# Supplementary Note: Sequential Mutants of a Minibinder Against a DUF559 Domain-Containing Protein

The target was a DUF559 domain-containing protein from Cyanobacteriota.

Target sequence: MDTHHNQNQRIRGTNPQVEQAARDLRKNLTPAEEYLWQALKSKQLNGLRFRSQHPVGNFILDFYCPSCKLVVEVDGNIHDDRQDYDLARTQALETYGYFVLRFTNDEVLGNLAIVLKKIAEVAQARIAP

Starting binder sequence: PSFAERKAEYLRRVNVRLDEAVAEAKKVDSAAAADELLLKFENYMFDLAEELGLTEDDIDDDLNDFEILFDKKLAQ

Predicted complex (target, then binder):
């Protein structure tokens, strides 16, 4: 019951500190984030609109597609000390109906076409259920 | 018109449409319906940017700021 209710509801609001941090991050994307953003911006991927460094609640989403509640995160190392934090973050977002795709820096920098194909496939499935 | 003039006109018209979008969102009976109205408002922001010769990079911060403002006004 509660998971179905939350799946139709995005996280609303944020605070001034997270807003400012998001602005700073948008000016200072990592190399992998910049490479991916240049392919996502301006509706380049199947007409989908993405935002970079989008603040919601206490979170800043690397890339976010509002029309399908798809979050794309670019992480440098999936086995570092942040694994428990990343899992909790993903679970919290999924409770609200966001879907989280994670790619490593190496996947983005070395295999962009594959990354974009996966993003497009997930987005399409969420638009045309 | 200059970039500054086009950006000022953009913000003026977006603020007018924001108030209309919030008023519409207060009348709906679900969070999902309100989110659809937010998406329509955001599409307006993009369409207006194109009309005024502004790029997506020119309005990136505004897109995020106005979503936050929409939520704030809807909660009032």

Every structure and every ranking described here was computed, not measured, so whether any of these designs really binds is unknown.

## Mutant A31E

Ala31 of the binder sits on helix 2, where its small side chain lay against target Gln9. The mutation put a longer, acidic side chain there. The mutant ranked level with the starting design, which remained the running best. Glu31 hydrogen-bonded to Gln9 and formed a salt bridge with target Arg12, while its backbone hydrogen-bonded to Arg12 as well. Elsewhere, binder Asp35 lost its hydrogen bond to the backbone of target Arg10, and Leu38 moved off Arg10. The gains and losses may have offset each other.

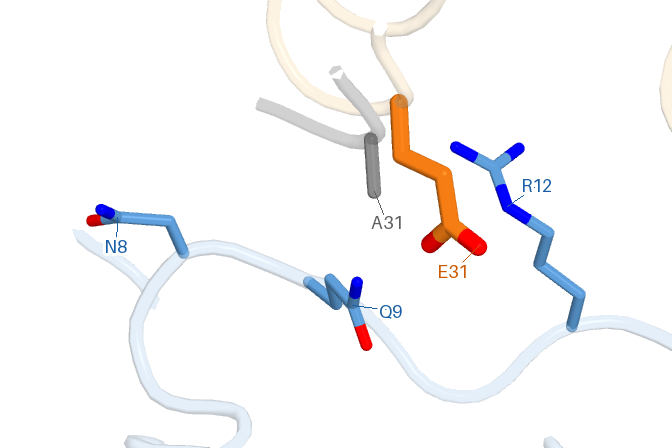
Close-up of A31E with target residues Asn8, Gln9 and Arg12; the old side chain is gray, the new one orange and the target's residues blue. Throughout, dashed lines are the polar contacts of just the one model drawn; the text counts only contacts that most of the models share.

## Mutant E67K

Glu67, on helix 3 of the binder, lay against target Arg10 and formed salt bridges with both Arg10 and Arg51. The mutation reversed its charge. This mutant ranked lower, and the running best was unchanged. Lys67 found a hydrogen bond to target His54 but now sat near Arg51, another positive charge. Repulsion there, together with the lost salt bridges, probably accounts for the result.

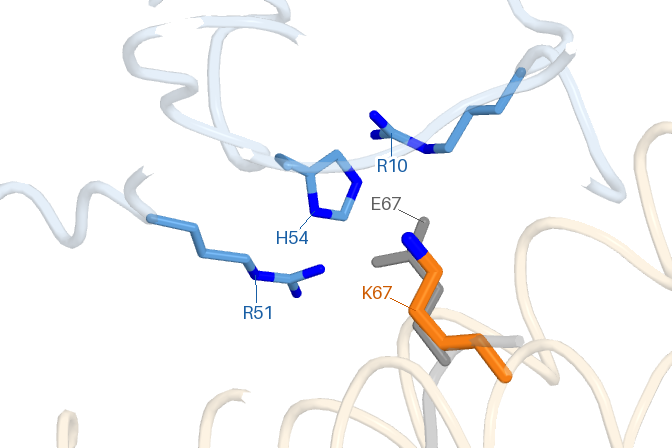
Close-up of E67K with target residues Arg10, Arg51 and His54.

## Mutant E42F

Glu42 of the binder, on helix 2, formed a salt bridge with target Arg51. The mutation exchanged this acid for a large, uncharged aromatic residue. It is expected to hurt binding: the mutant ranked lower and was not carried forward. Phe42 made only slight contact with Arg51. The likely reason is that an uncharged ring could not replace the ionic pairing.

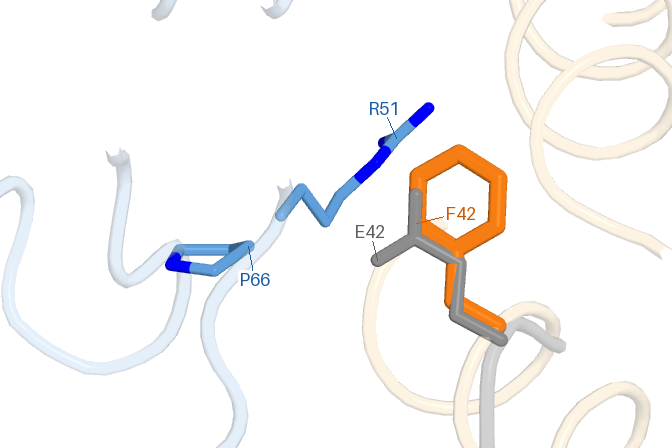
Close-up of E42F with target residues Arg51 and Pro66.

## Mutant F70Q

Phe70, on binder helix 3, had only marginal contact with target Arg10. The mutation replaced its aromatic ring with a polar amide. The mutant ranked lower, leaving the running best in place. Gln70 had an equally marginal contact, now with target Arg12, and neighboring Asp71 lost its salt bridge with Arg10. The direct contacts at position 70 were too slight to explain the drop; the change at Asp71 may have contributed.

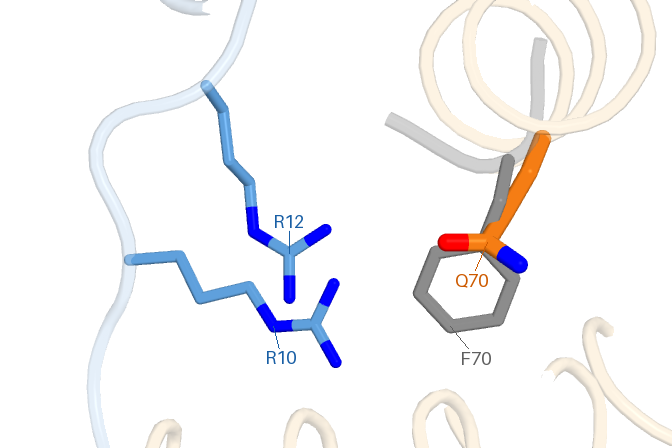
Close-up of F70Q with target residues Arg10 and Arg12.

## Mutant F46T

On helix 2 of the binder, Phe46 rested against target Arg49. The mutation gave a smaller, polar side chain. The ranking was essentially unchanged, and the running best stayed as it was. Thr46 kept its contact with Arg49 and added a hydrogen bond to target Lys43. Binder Asn43 and Asp57 also gained hydrogen bonds, to target Arg49 and Trp37, but Asp35 and Leu38 lost contacts with Arg10. Gains at one end of the interface may have been balanced by losses at the other.

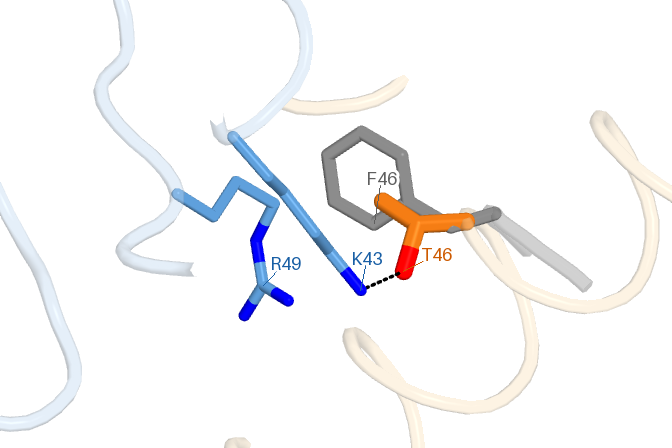
Close-up of F46T with target residues Lys43 and Arg49.

## Mutant D71N

Asp71, on helix 3 of the binder, formed salt bridges with target Arg10 and Arg12. The mutation kept the side chain's size but removed its charge. The mutant ranked lower, so Asp71 was retained. Asn71 held only a hydrogen bond to Arg12, and binder Asp35 lost its salt bridge with Arg10. New polar contacts from Glu42, Asp47 and Asp57 did not make up the difference. A neutral amide is probably a poorer partner for two arginines than a carboxylate.

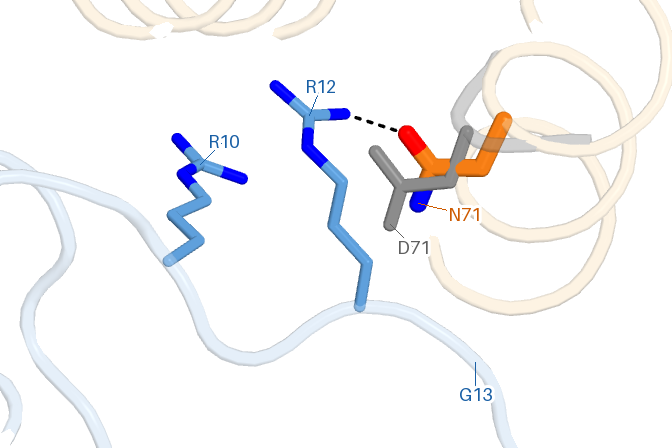
Close-up of D71N with target residues Arg10, Arg12 and Gly13.

## Mutant D47F

Asp47 of the binder, on helix 2, made only a faint contact with target Arg49. The mutation introduced a large hydrophobic ring. No meaningful change in rank followed, and the running best was kept. Phe47 had no lasting contact with the target. Since the original residue contributed little, its replacement probably had little to lose.

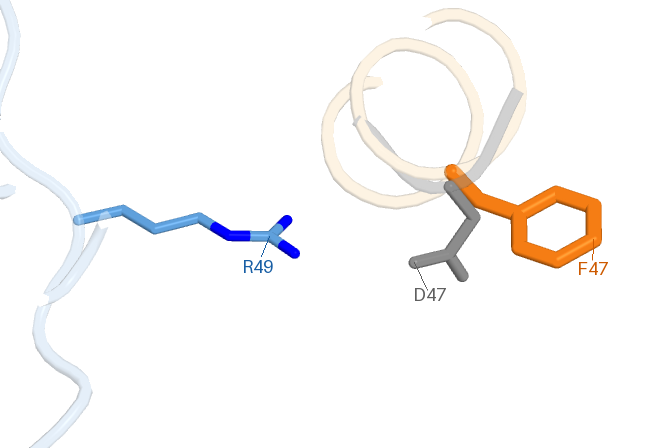
Close-up of D47F with target residue Arg49.

## Mutant D35W

Asp35, on helix 2 of the binder, lay against target Arg10, hydrogen-bonded to its backbone, and formed salt bridges with Arg10 and Arg12. The mutation substituted a bulky aromatic residue. The mutant ranked lower and was set aside. Trp35 did cover target Arg10 and Lys69, but the hydrogen bond and both salt bridges were gone. Added surface contact apparently did not compensate for the missing negative charge.

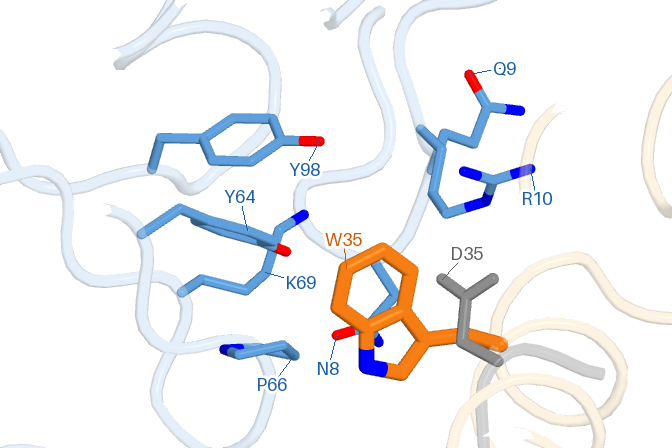
Close-up of D35W with target residues Asn8, Gln9, Arg10, Tyr64, Pro66, Lys69 and Tyr98.

## Mutant F70Y

This mutation returned to Phe70 on binder helix 3, with its slight contact to target Arg10, and added a hydroxyl group while keeping the ring. The mutant ranked about equal to the running best, which did not change. Tyr70 made the same slight contact with Arg10, although Asp35 lost its hydrogen bond to that residue's backbone. Tyr may have been tolerated where Gln was not because it preserved the aromatic ring.

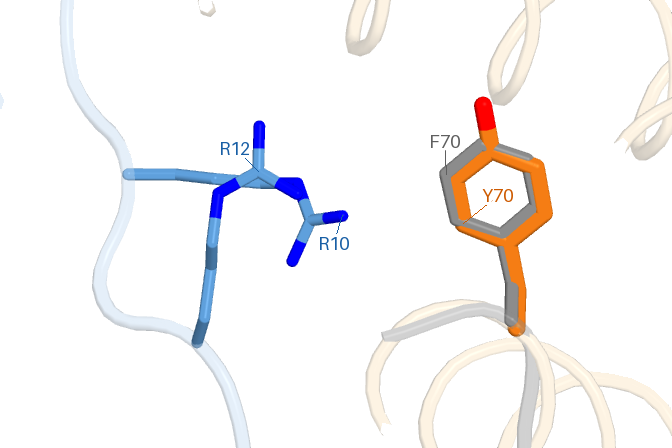
Close-up of F70Y with target residues Arg10 and Arg12.

## Mutant A31I, L39H, D57A

Three binder residues changed together. Ala31 lay against target Gln9; Leu39, also on helix 2, covered target Pro66 and Ser67; Asp57, on helix 3, had no stable contact. The combination ranked lower, and none of its mutations was kept. Ile31 reached target His5 as well as Gln9, but His39 kept only a slight contact with Pro66, and Ala57 made none. The loss of hydrophobic cover at position 39 may have mattered, though the three effects cannot be separated.

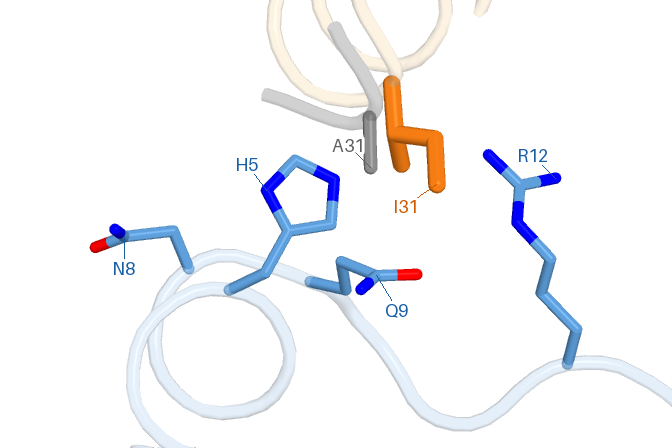
Close-up of A31I with target residues His5, Asn8, Gln9 and Arg12.

## Mutant A32Q, D61A, D65E

Here Ala32, on helix 2, had only slight contact with target Asn8. On helix 3, Asp61 lay against target Arg23 and formed a salt bridge with Arg26, while Asp65 formed one with Arg23. The triple mutant ranked lower, and the running best stood. Gln32 still only grazed Asn8, and neither Ala61 nor Glu65 held a lasting contact. Losing both acidic contacts with the arginines is a plausible cause, but no single mutation can be blamed.

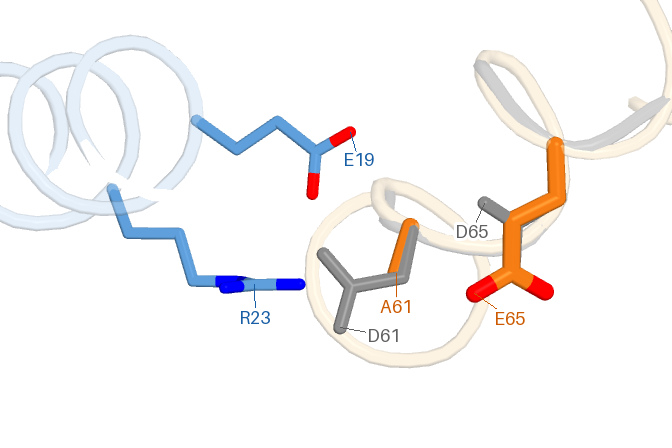
Close-up of D61A and D65E with target residues Glu19 and Arg23, the old binder laid onto the new pose.

## Mutant L38V

Leu38, on helix 2 of the binder, lay against target Arg10. The mutation shortened this hydrophobic side chain slightly. The mutant ranked on a par with the running best, which was retained. Val38 preserved the contact with Arg10, although nearby Asp35 lost its salt bridge with the same residue. The similar hydrophobic character of the two side chains probably explains the tolerance.

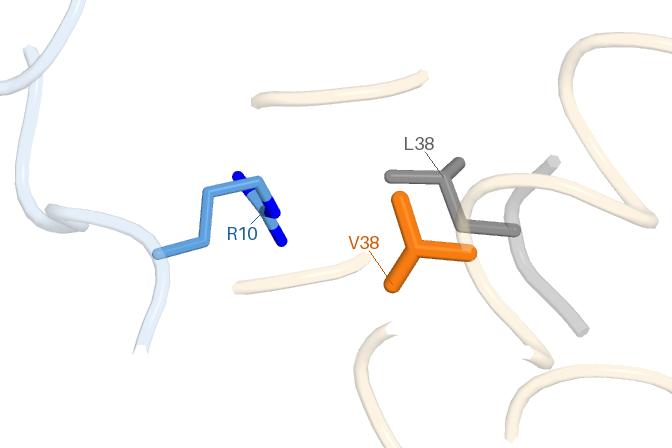
Close-up of L38V with target residue Arg10.

## Mutant N64D

Asn64, on helix 3 of the binder, hydrogen-bonded to target His54 and lay against Pro55. The mutation replaced its neutral amide with a carboxylate of nearly the same size. This mutant ranked higher and became the running best, carrying Asp64 forward. Asp64 formed salt bridges with target Arg26 and Arg51 while keeping its contact with Pro55. The added negative charge probably suited this arginine-rich surface better than the former hydrogen bond.

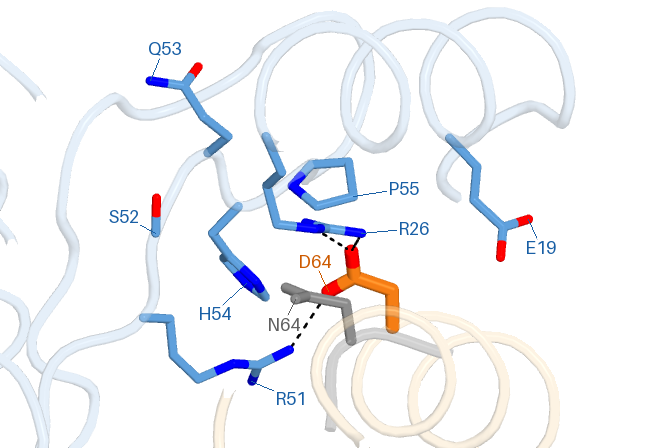
Close-up of N64D with target residues Glu19, Arg26, Arg51, Ser52, Gln53, His54 and Pro55.

## Mutant A31G

In the new running best, Ala31 on helix 2 had only slight contact with target Arg12. The mutation removed its side chain altogether. The mutant is expected to help: it ranked higher, and Gly31 was carried forward beside Asp64. The backbone of Gly31 hydrogen-bonded to Arg12. Less bulk may have eased that approach, but Glu31 had made the same backbone bond without a gain in rank, so the contacts explain the result only in part.

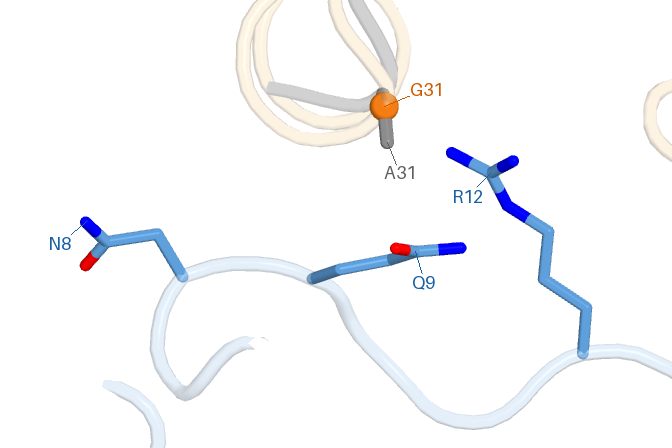
Close-up of A31G with target residues Asn8, Gln9 and Arg12.

## Mutant L39Y, F46H, D60E

Two of these mutations were on binder helix 2: Leu39 lay against target Ser67, and Phe46 against Arg49 and Arg51. The third was on helix 3, where Asp60 contacted Arg26 and formed a salt bridge with it. The mutant ranked lower, and all three original residues were kept. Tyr39 shifted to target Pro66, His46 hydrogen-bonded to Arg49 but left Arg51, and Glu60 touched Arg26 without the salt bridge. That lost ionic contact may have hurt, but the contributions cannot be separated.

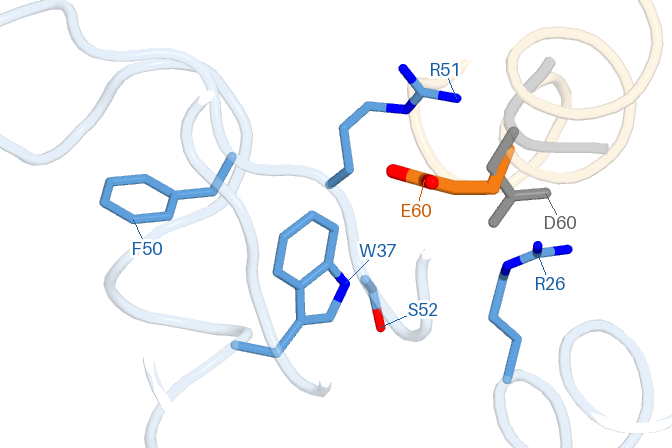
Close-up of D60E with target residues Arg26, Trp37, Phe50, Arg51 and Ser52.

## Mutant D35T

Asp35 still lay against target Arg10, hydrogen-bonded to its backbone, and formed salt bridges with Arg10 and Arg12. This mutation gave a small, neutral, polar side chain. The mutant ranked far lower, so Asp35 stayed. Thr35 made only slight contact with target Gln9 and Arg10, and Gly31 lost its backbone hydrogen bond to Arg12. Like Trp35, Thr35 lacked the charge needed to pair with the arginines, which is the likeliest reason for the drop.

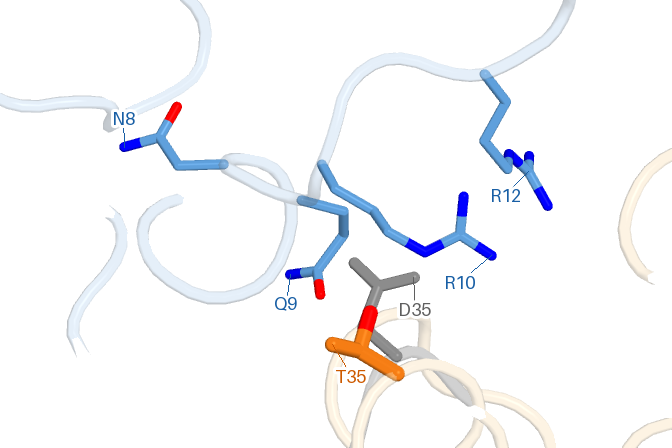
Close-up of D35T with target residues Asn8, Gln9, Arg10 and Arg12.

## Mutant F46W, E56D, D64E

Phe46, on helix 2, lay against target Arg49 and Arg51. On helix 3, Glu56 hydrogen-bonded to the backbone of Ser42 and formed a salt bridge with Arg49, while Asp64 paired with Arg26 and Arg51 and touched Pro55. The combination ranked higher and became the running best, with all three mutations carried forward. Trp46 extended its contact to Pro66, and Asp56 preserved both of Glu56's interactions. Glu64 paired with Arg23 and Arg26 and also reached Glu19 and Pro55. Larger side chains at 46 and 64 may have broadened the interface, but credit cannot be divided among the three.

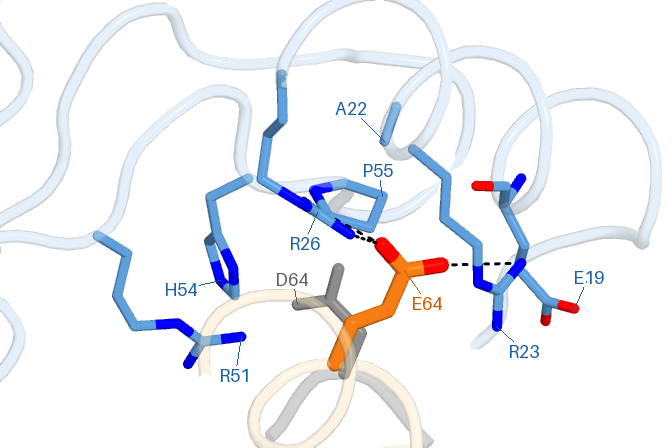
Close-up of D64E with target residues Glu19, Ala22, Arg23, Arg26, Arg51, His54 and Pro55.

## Mutant L38K, E42L, E67D

On helix 2, Leu38 lay against target Arg10 and Glu42 formed a salt bridge with Arg51; on helix 3, Glu67 formed salt bridges with Arg10 and Arg51. The triple mutant ranked far lower, and the running best was unchanged. Lys38 had no stable contact, Leu42 only grazed Arg51, and Asp67 kept its pairing with Arg51 but not with Arg10. Weaker charge pairing with the arginines probably contributed, though the share of each mutation is unknown.

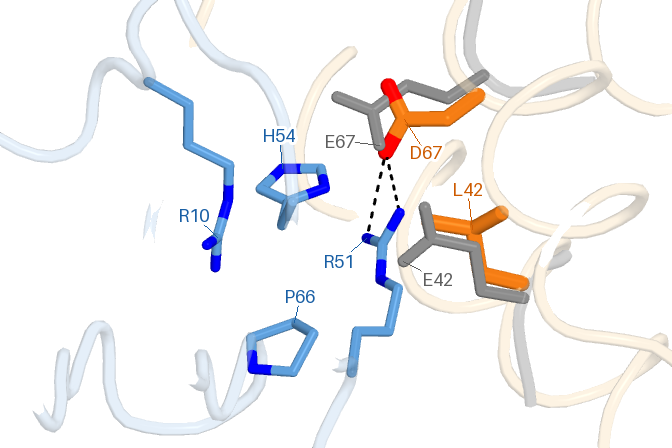
Close-up of E67D and E42L with target residues Arg10, Arg51, His54 and Pro66.

## Mutant A32I

Ala32, on helix 2 of the binder, made slight contact with target Gln9. The mutation enlarged it into a branched hydrophobic residue. The mutant ranked about the same, so Ala32 remained. Ile32 spread over target Gln7, Asn8 and Gln9, yet this wider contact brought no predicted advantage, perhaps because these neighbors are polar.

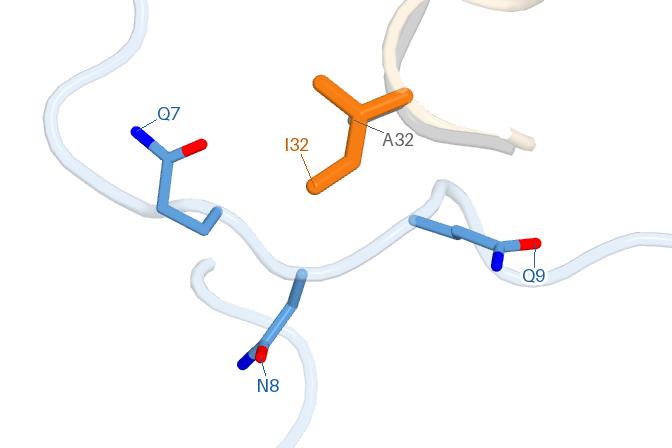
Close-up of A32I with target residues Gln7, Asn8 and Gln9.

## Final design

The overall best was the F46W, E56D, D64E mutant, which also carried Gly31. It ranked far higher than the starting design, and its interface was predicted with confidence.

Final binder sequence: PSFAERKAEYLRRVNVRLDEAVAEAKKVDSGAAADELLLKFENYMWDLAEELGLTDDDIDDDLEDFEILFDKKLAQ

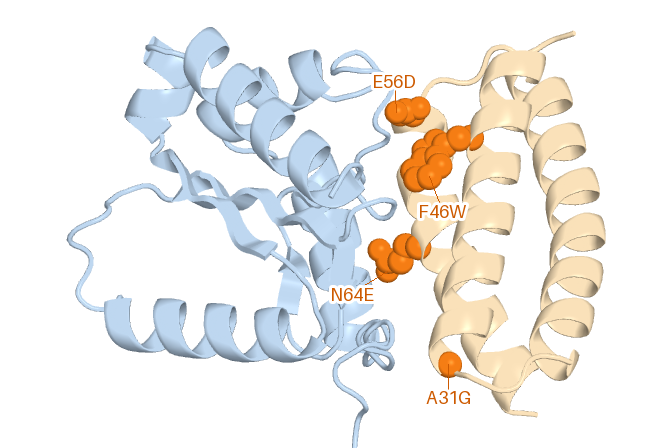
The whole final complex, with the target pale blue, the binder pale orange and the side chains that differ from the start shown as orange spheres.

## What this target wants from a binder

The predictions favor an acidic binder surface facing the target's arginines. Asp35 and Asp71 serve Arg10 and Arg12, and neutral replacements at either position ranked lower. Glu42 and Glu67 face Arg51; losing the charge at 42 or reversing it at 67 was unfavorable. Shortening Glu67 to Asp was tested only within a far weaker combination, so its own effect is uncertain.

Position 64 favors an acid over Asn. Asp helped on its own, while the further change to Glu came with two other mutations. Asp60, Asp61 and Asp65 also face Arg23 or Arg26 and seem worth keeping, although their replacements were tested only in combinations. Asp56 can stand in for Glu56 in a successful combination.

Hydrophobic residues have a supporting role. Leu or Val suits position 38, and Leu39 is a reasonable choice, with less certainty. Position 46 accepts Thr and may favor Trp. At position 70, an aromatic residue is preferred over Gln. Gly is favored at 31, while greater bulk at 32 offers no clear benefit.

Above all, the predictions advise against placing positive charge beside the target's arginines, or trading an established acidic contact for neutral bulk.